# A nanobody against a DUF6538 domain, one mutation at a time

The surface covered by this nanobody ran along one face of a helix, across a short strand, and onto a small helical turn and the loop after it. It mixed hydrophobic side chains with a few polar and charged ones. The target was a DUF6538 domain-containing protein from Comamonadaceae, possibly just one domain of it. All structures and binding outcomes here were predicted by computer, and none was measured.

Target sequence: MNQATVTRFPGVHRRADSGIYQFGLRAPQDLLAHFPSGWAIRASLKTSDLKEANAKAKALHAEWSGMCNSS

Starting nanobody: QVQLVESGGGLVQAGGSLRLSCAASGNISRLDAMGWYRQTPGSQRELVATIRVRGGRFAGNTNYVDSVKGRFTISGDNAKNTVYLQMSSLKPEDTAVYYCNLFLRLRALGVDANYWGQGTQVTVSS

Backbone model:
């Protein structure tokens, strides 16, 4: 019936002007000096479909998290 | 987590030389490149030089902005996880804050991720 109850993955935001989803992962507070924009990741997910946006965001998040844990 | 220590900046006369160093602590095996950017007040950071990293080792594939070709050389020391920028024939136009950069391209969507050093001032007097 409707898609209103589909949960957004944390950091997924829909742009009102286009309906295209973006993903933002804020830089950790203690690492802000290394991310002048304030974002560890900020990218268009290039889709208006929330399920696809969530899948893409999860993949980006997982890849980033794996790198941070390897340090 | 990765940390960067930059050094080697300072004041130098035109025609002189400096060597910048950027030591990365931690595991750099996932990086695609390291390099140097520079920035003057009111401008965006400008690429200066990069060196490719493959499997945690400096691969020797280097790239330079045209304005520094023949004057600057980027190199790496695998044992110290350190990249160097040898700067020769310096000009007043080279005056800037120089930032070490760690670059990787995330496989999901080919998204670029960057991790920046704190910067070191290079001042070239005429």

Residues are numbered sequentially along each chain, without an antibody numbering scheme. The binder's third complementarity-determining loop, CDR3, made most of the starting contacts. It lay against the target's helix at Lys56, Ala59, Leu60, Glu63 and Met67, the strand at Ile41 and Ala43, and neighboring Leu45. The end of the loop and the binder's framework residue Trp116 met the target's His34, Phe35 and Pro36.

Each variant was made from, and compared with, the best design so far, called the baseline. Every mutation was in the binder.

## 1. Tyr115Arg

With Tyr115Arg, the binder was predicted to rank far below the baseline, the starting design. Tyr115, at the end of CDR3, had rested against the target's His34 and Phe35. With arginine, the complex could not be modelled confidently. Exchanging a flat ring for a flexible, charged chain probably removed favorable aromatic packing. The mutation was dropped.

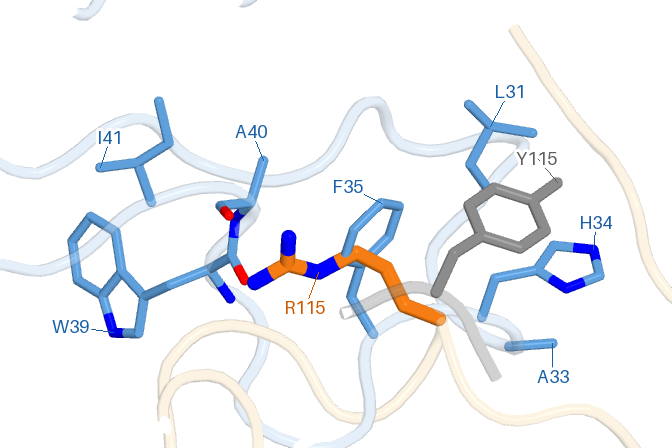
Tyr115Arg laid onto the earlier design's pose near the target's His34 and Phe35, with the old side chain gray, the new one orange and target residues blue. Only one of the repeated predictions is pictured each time, with dashes for its possible hydrogen bonds; some don't hold up in repeat predictions, and the text doesn't count them.

## 2. Leu109Phe

Predicted binding was impaired in the Leu109Phe variant. Leu109 of CDR3 had touched the target's Leu45 and Lys56, whose long carbon chain can serve as a hydrophobic surface. Phenylalanine is also hydrophobic, but larger and more rigid, and no reliable pose emerged with it. The site may have been selective for shape, and leucine stayed.

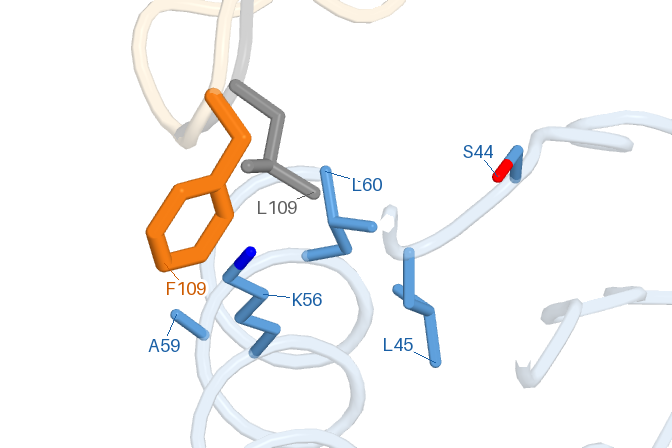
Leu109Phe with the target's Leu45, Lys56 and Leu60.

## 3. Val111Gln

Introducing Val111Gln was expected to weaken binding. Val111 of CDR3 had sat between the target's strand and helix, against Ala43 and Leu60. The glutamine variant's placement was uncertain. Neither target side chain can hydrogen-bond to an amide, so a polar group was probably a poor match for this patch. Valine was kept.

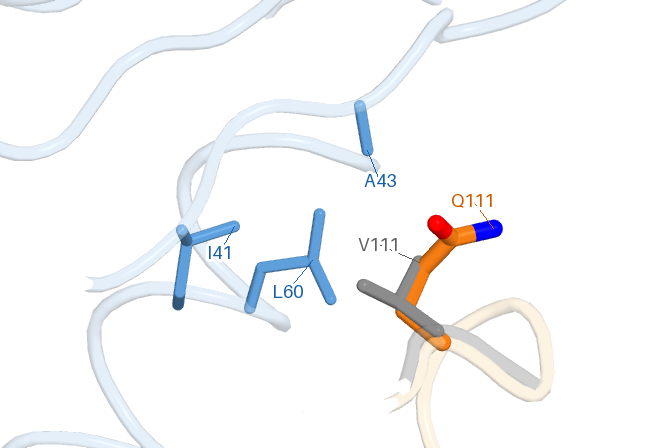
Val111Gln beside the target's Ile41, Ala43 and Leu60.

## 4. Arg107Leu

With Arg107Leu made, the binder was predicted to bind much worse. Arg107, in CDR3, had lain against the target's Glu63 and hydrogen-bonded to it through its own backbone. The leucine variant had no dependable pose. Leucine has the same backbone groups, so the loss pointed to the side chain, whose positive charge may have suited the acidic glutamate. Arginine remained.

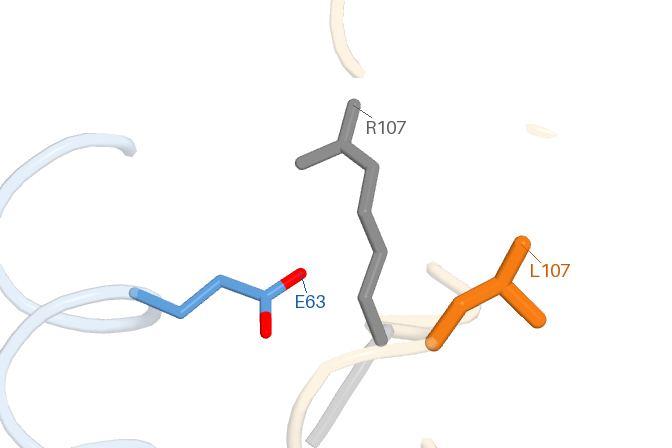
Arg107Leu, laid onto the earlier design's pose, beside the target's Glu63.

## 5. Leu109Val

Adding Leu109Val made the computed binding weaker. Where leucine had reached the target's Leu45 and Lys56, the shorter valine left the binder without a well-defined position. Both a larger and a smaller hydrophobic residue had now fallen short, which suggested that leucine's particular length and branching mattered. The baseline was unchanged.

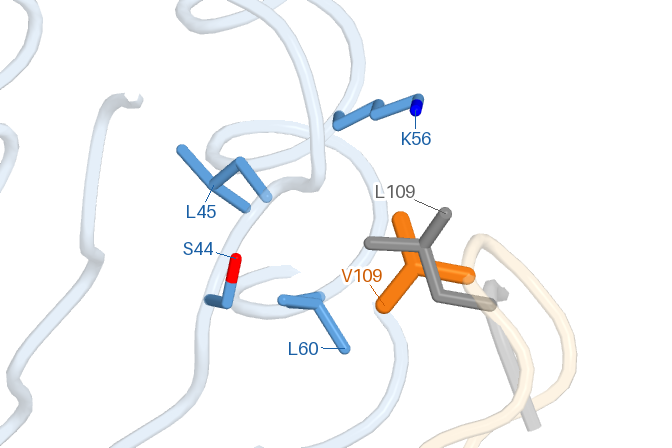
Leu109Val with the target's Leu45, Lys56 and Leu60.

## 6. Asn114Gly

For Asn114Gly, the prediction was a loss of affinity. Asn114 of CDR3 had only grazed the target's His34 and Phe35, yet the glycine variant could not be placed reliably. Such slight contact did not explain the result. Glycine allows extra backbone freedom and may have loosened the loop next to Tyr115. It was not carried forward.

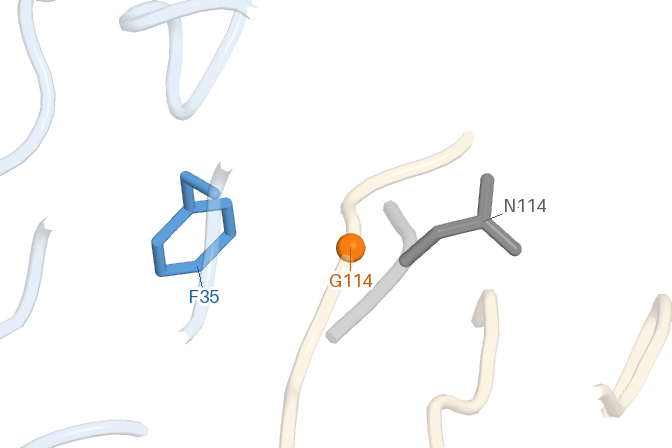
Asn114Gly near the target's Phe35.

## 7. Tyr115Phe

With Tyr115Phe, the binder was predicted to rank alongside the baseline. Phenylalanine kept tyrosine's contacts with the target's His34 and Phe35 and also reached Trp64 and Met67, to no net advantage. Set beside the arginine variant, this suggested that the ring mattered and the hydroxyl was dispensable, at least in the starting design. Tyrosine stayed.

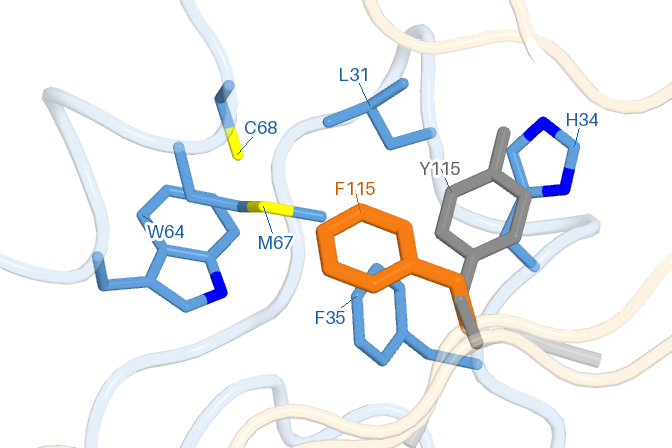
Tyr115Phe among the target's His34, Phe35, Trp64 and Met67.

## 8. Leu104Phe

Predicted binding was improved in the Leu104Phe variant. This CDR3 position touched the target's Met67 both before and after. An aromatic ring offers a broad face to methionine's flexible, sulfur-containing chain, which may have made for a better fit.

Two other binder residues also engaged Met67: Leu106 settled against it, and Asn27 of CDR1 hydrogen-bonded to its backbone. The benefit may therefore have been spread around this end of the helix. The variant became the baseline.

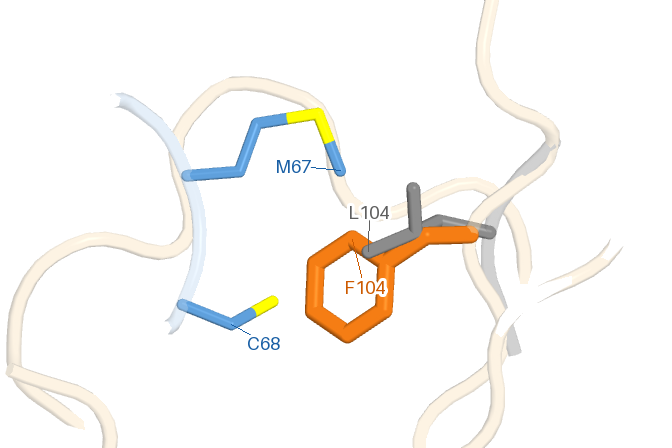
Leu104Phe beside the target's Met67 and Cys68.

## 9. Ala108Val

Introducing Ala108Val was expected to improve binding. Ala108 of CDR3 had faced the target's Ala59 and Leu60, with its backbone hydrogen-bonded to Glu63. Valine preserved all of this, and the binder's Asn27 picked up a contact with the target's Ser70. Valine's two extra methyl groups plausibly filled the space against the helix without displacing the backbone. The baseline now carried Leu104Phe + Ala108Val.

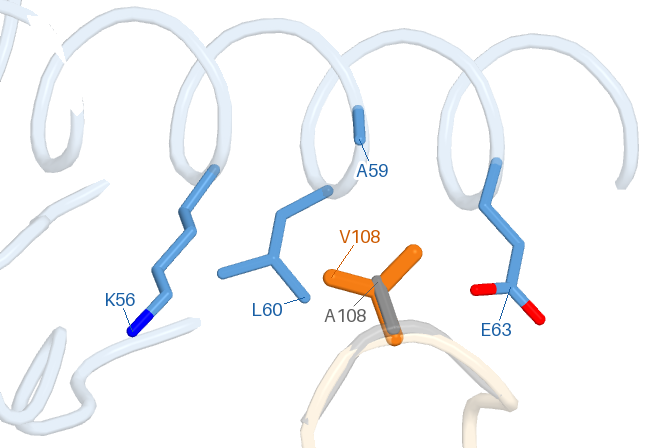
Ala108Val against the target's Lys56, Ala59, Leu60 and Glu63.

## 10. Val111Tyr

With Val111Tyr made, the binder was predicted to bind about equally well. Tyrosine retained valine's contacts with the target's Ala43 and Leu60, extended to Ile41 and Arg42, and hydrogen-bonded to the Arg42 backbone. Meanwhile, the binder's Leu106 lost touch with Ile41, so gains and losses may have cancelled. Unlike glutamine, tyrosine brought a broad nonpolar face, which could explain why it was tolerated. Valine was retained.

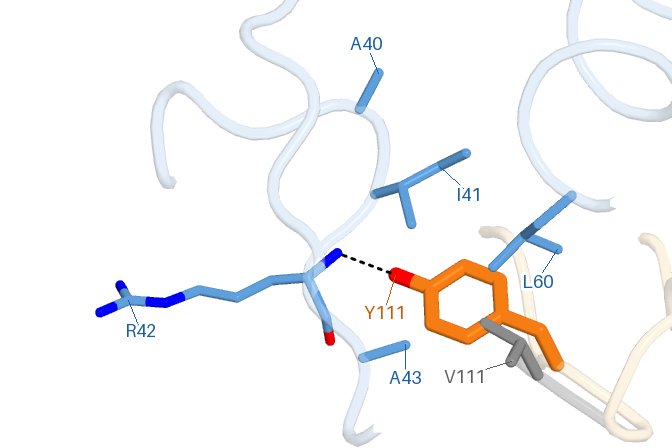
Val111Tyr with the target's Ile41, Arg42, Ala43 and Leu60.

## 11. Val108Asn

Adding Val108Asn made the computed binding much weaker. Asparagine kept the contacts with the target's Ala59 and Leu60 and the backbone bond to Glu63, and even formed another hydrogen bond to Glu63. Elsewhere, the binder lost hydrogen bonds from Asn27 to the target's Met67 backbone and from Tyr115 to its His34.

An amide pressed against a hydrophobic surface must give up its bonds to water, and the new hydrogen bond probably did not repay that cost. The mutation was discarded.

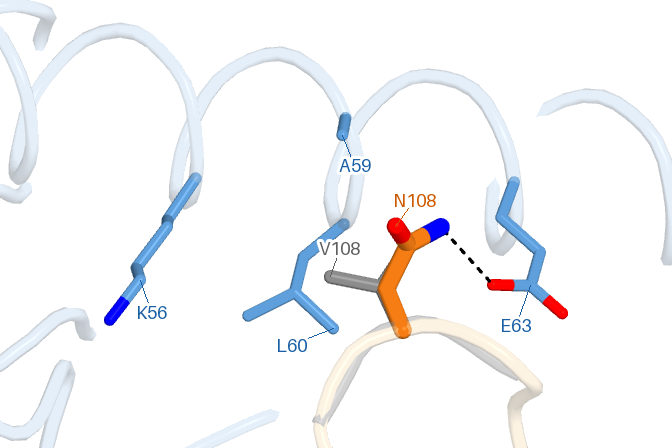
Val108Asn facing the target's Ala59, Leu60 and Glu63.

## 12. Asn114Asp

For Asn114Asp, the prediction was a gain of affinity. Like asparagine, aspartate only brushed the target's His34 and Phe35. The binder's Asn27 lost its bond to the target's Met67 backbone and its contact with Ser70, and the binder's Arg30 lost a salt bridge with the target's Glu63.

These contacts did not account for the improvement, though an indirect effect on loop shape was possible. The baseline became Leu104Phe + Ala108Val + Asn114Asp.

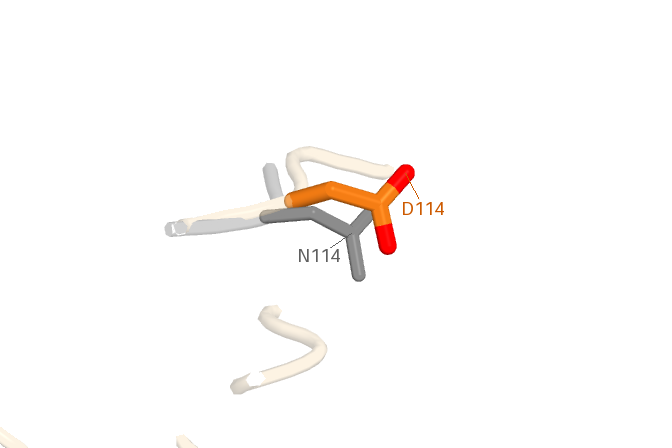
Asn114Asp, with no target residue close enough to be drawn.

## 13. Val108Leu

With Val108Leu, the binder was predicted to rank far below the baseline. Valine had touched the target's Ala59, Leu60 and Glu63. Leucine kept Ala59 and Leu60 and reached Lys56, but lost both the contact with Glu63 and the backbone hydrogen bond to it. The longer side chain probably pushed the loop out of position. The site seemed to need a residue both compact and nonpolar, and valine stayed.

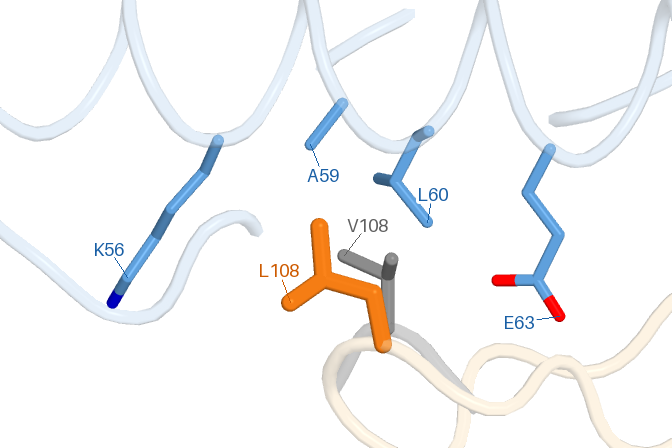
Val108Leu with the target's Lys56, Ala59, Leu60 and Glu63.

## 14. Asp114Thr

Predicted binding was impaired in the Asp114Thr variant. Threonine made the same marginal contact with the target's His34 and Phe35. The binder's Arg30 regained its salt bridge with the target's Glu63, and its Asn27 returned to the target's Ser70 while giving up a contact with Met67 and a hydrogen bond to the Gly66 backbone. These distant shifts offered no clear cause, but a restored salt bridge evidently did not guarantee a better prediction. Aspartate was kept.

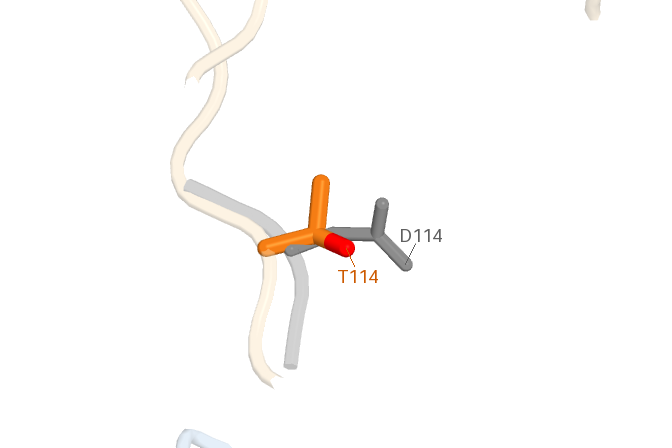
Asp114Thr, with no target residue near enough to appear.

## 15. Asp114Pro

Introducing Asp114Pro was expected to leave binding about the same. Aspartate had skimmed the target's His34 and Phe35, and proline skimmed only Phe35. Since uncharged proline matched aspartate, negative charge did not appear essential. Proline restricts the backbone and aspartate often stabilizes turns, so local conformation may have mattered, although the contacts could not confirm this. The baseline kept aspartate.

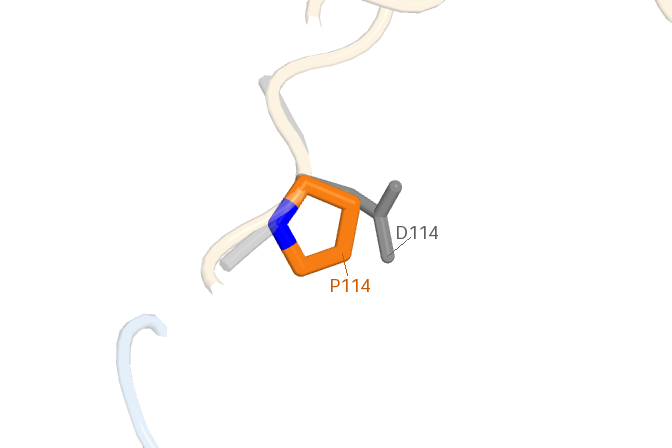
Asp114Pro, with no target residue within drawing range.

## 16. Phe104Asp

With Phe104Asp made, the binder was predicted to bind much worse. Phenylalanine had leaned on the target's Met67, whereas the aspartate variant yielded no trustworthy arrangement. A short, charged side chain offers methionine little nonpolar surface and is costly to bury. That reading fitted the order at this position: phenylalanine ahead of leucine, and aspartate far behind phenylalanine. The ring was retained.

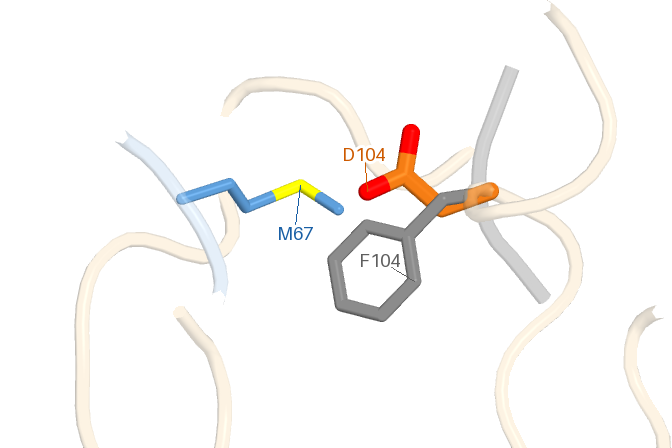
Phe104Asp, laid onto the earlier design's pose, next to the target's Met67.

## 17. Arg107His

Adding Arg107His made the computed binding much weaker. Arginine had lain along the target's Glu63 with its backbone bonded to it, while the histidine variant's position was unresolved. Histidine is polar, but shorter and mostly uncharged at neutral pH. Taken with the leucine result, this suggested a need for arginine's reach, its charge, or both. Arginine stayed.

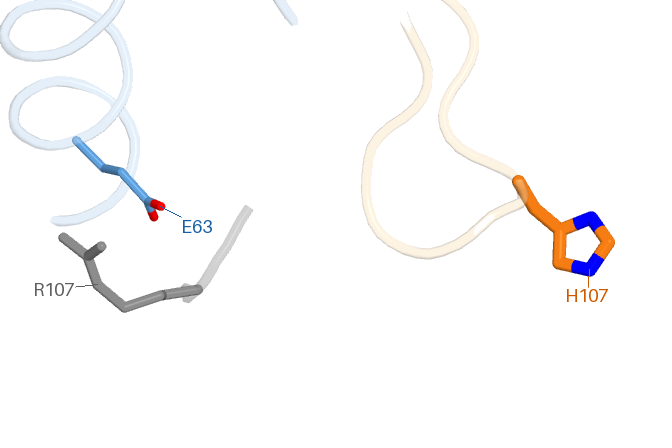
Arg107His, laid onto the earlier design's pose, near the target's Glu63.

## 18. Tyr115Glu

For Tyr115Glu, the prediction was a large loss of affinity. In this baseline, tyrosine hydrogen-bonded to the target's His34 as well as resting against His34 and Phe35. With glutamate, no convincing complex was modelled. Both positive and negative side chains had fared badly here while phenylalanine was tolerated, pointing again to the aromatic ring. The mutation was dropped.

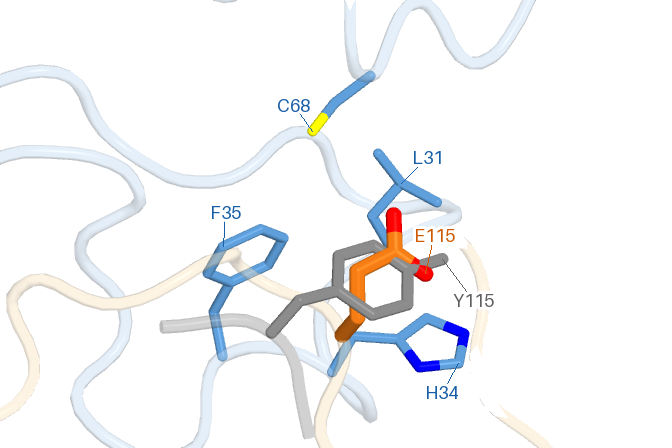
Tyr115Glu, laid onto the earlier design's pose, near the target's His34 and Phe35.

## The final design

The best design carried Leu104Phe + Ala108Val + Asn114Asp. It was predicted to bind far better than the starting nanobody, with moderate confidence in the modelled interface.

Final nanobody: QVQLVESGGGLVQAGGSLRLSCAASGNISRLDAMGWYRQTPGSQRELVATIRVRGGRFAGNTNYVDSVKGRFTISGDNAKNTVYLQMSSLKPEDTAVYYCNLFFRLRVLGVDADYWGQGTQVTVSS

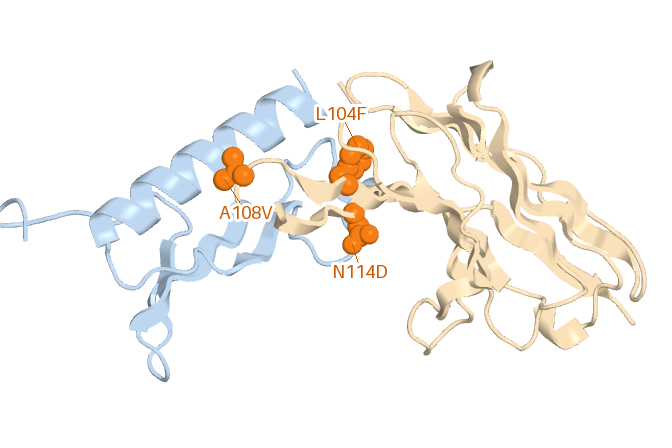
The whole final complex, with the target pale blue, the binder pale orange and the side chains that differ from the start as orange spheres.

## What this target wants from a binder

The predictions favored well-fitted nonpolar side chains along the target's helix. They preferred phenylalanine at binder position 104 against Met67, compact valine at 108 against Ala59 and Leu60, and leucine at 109 against Leu45 and Lys56. Position 111, over the target's Ala43 and Leu60, accepted valine or tyrosine.

The target's Glu63 appeared to anchor the loop through hydrogen bonds with the binder's backbone at 107 and 108, with arginine favored at 107. The target's His34 and Phe35 were best served by an aromatic ring at binder position 115. Next door, position 114 favored aspartate or proline over threonine, and asparagine over glycine, despite making little contact. The binder's Leu106 and Trp116 also lay in the interface from start to finish, but were never varied.

The predictions argued against charge at 104 or 115, amide side chains at 108 or 111, going beyond valine's size at 108, resizing Leu109, and replacing Arg107. Throughout, they favored a side chain of suitable size and chemistry over one that merely added a contact or a hydrogen bond.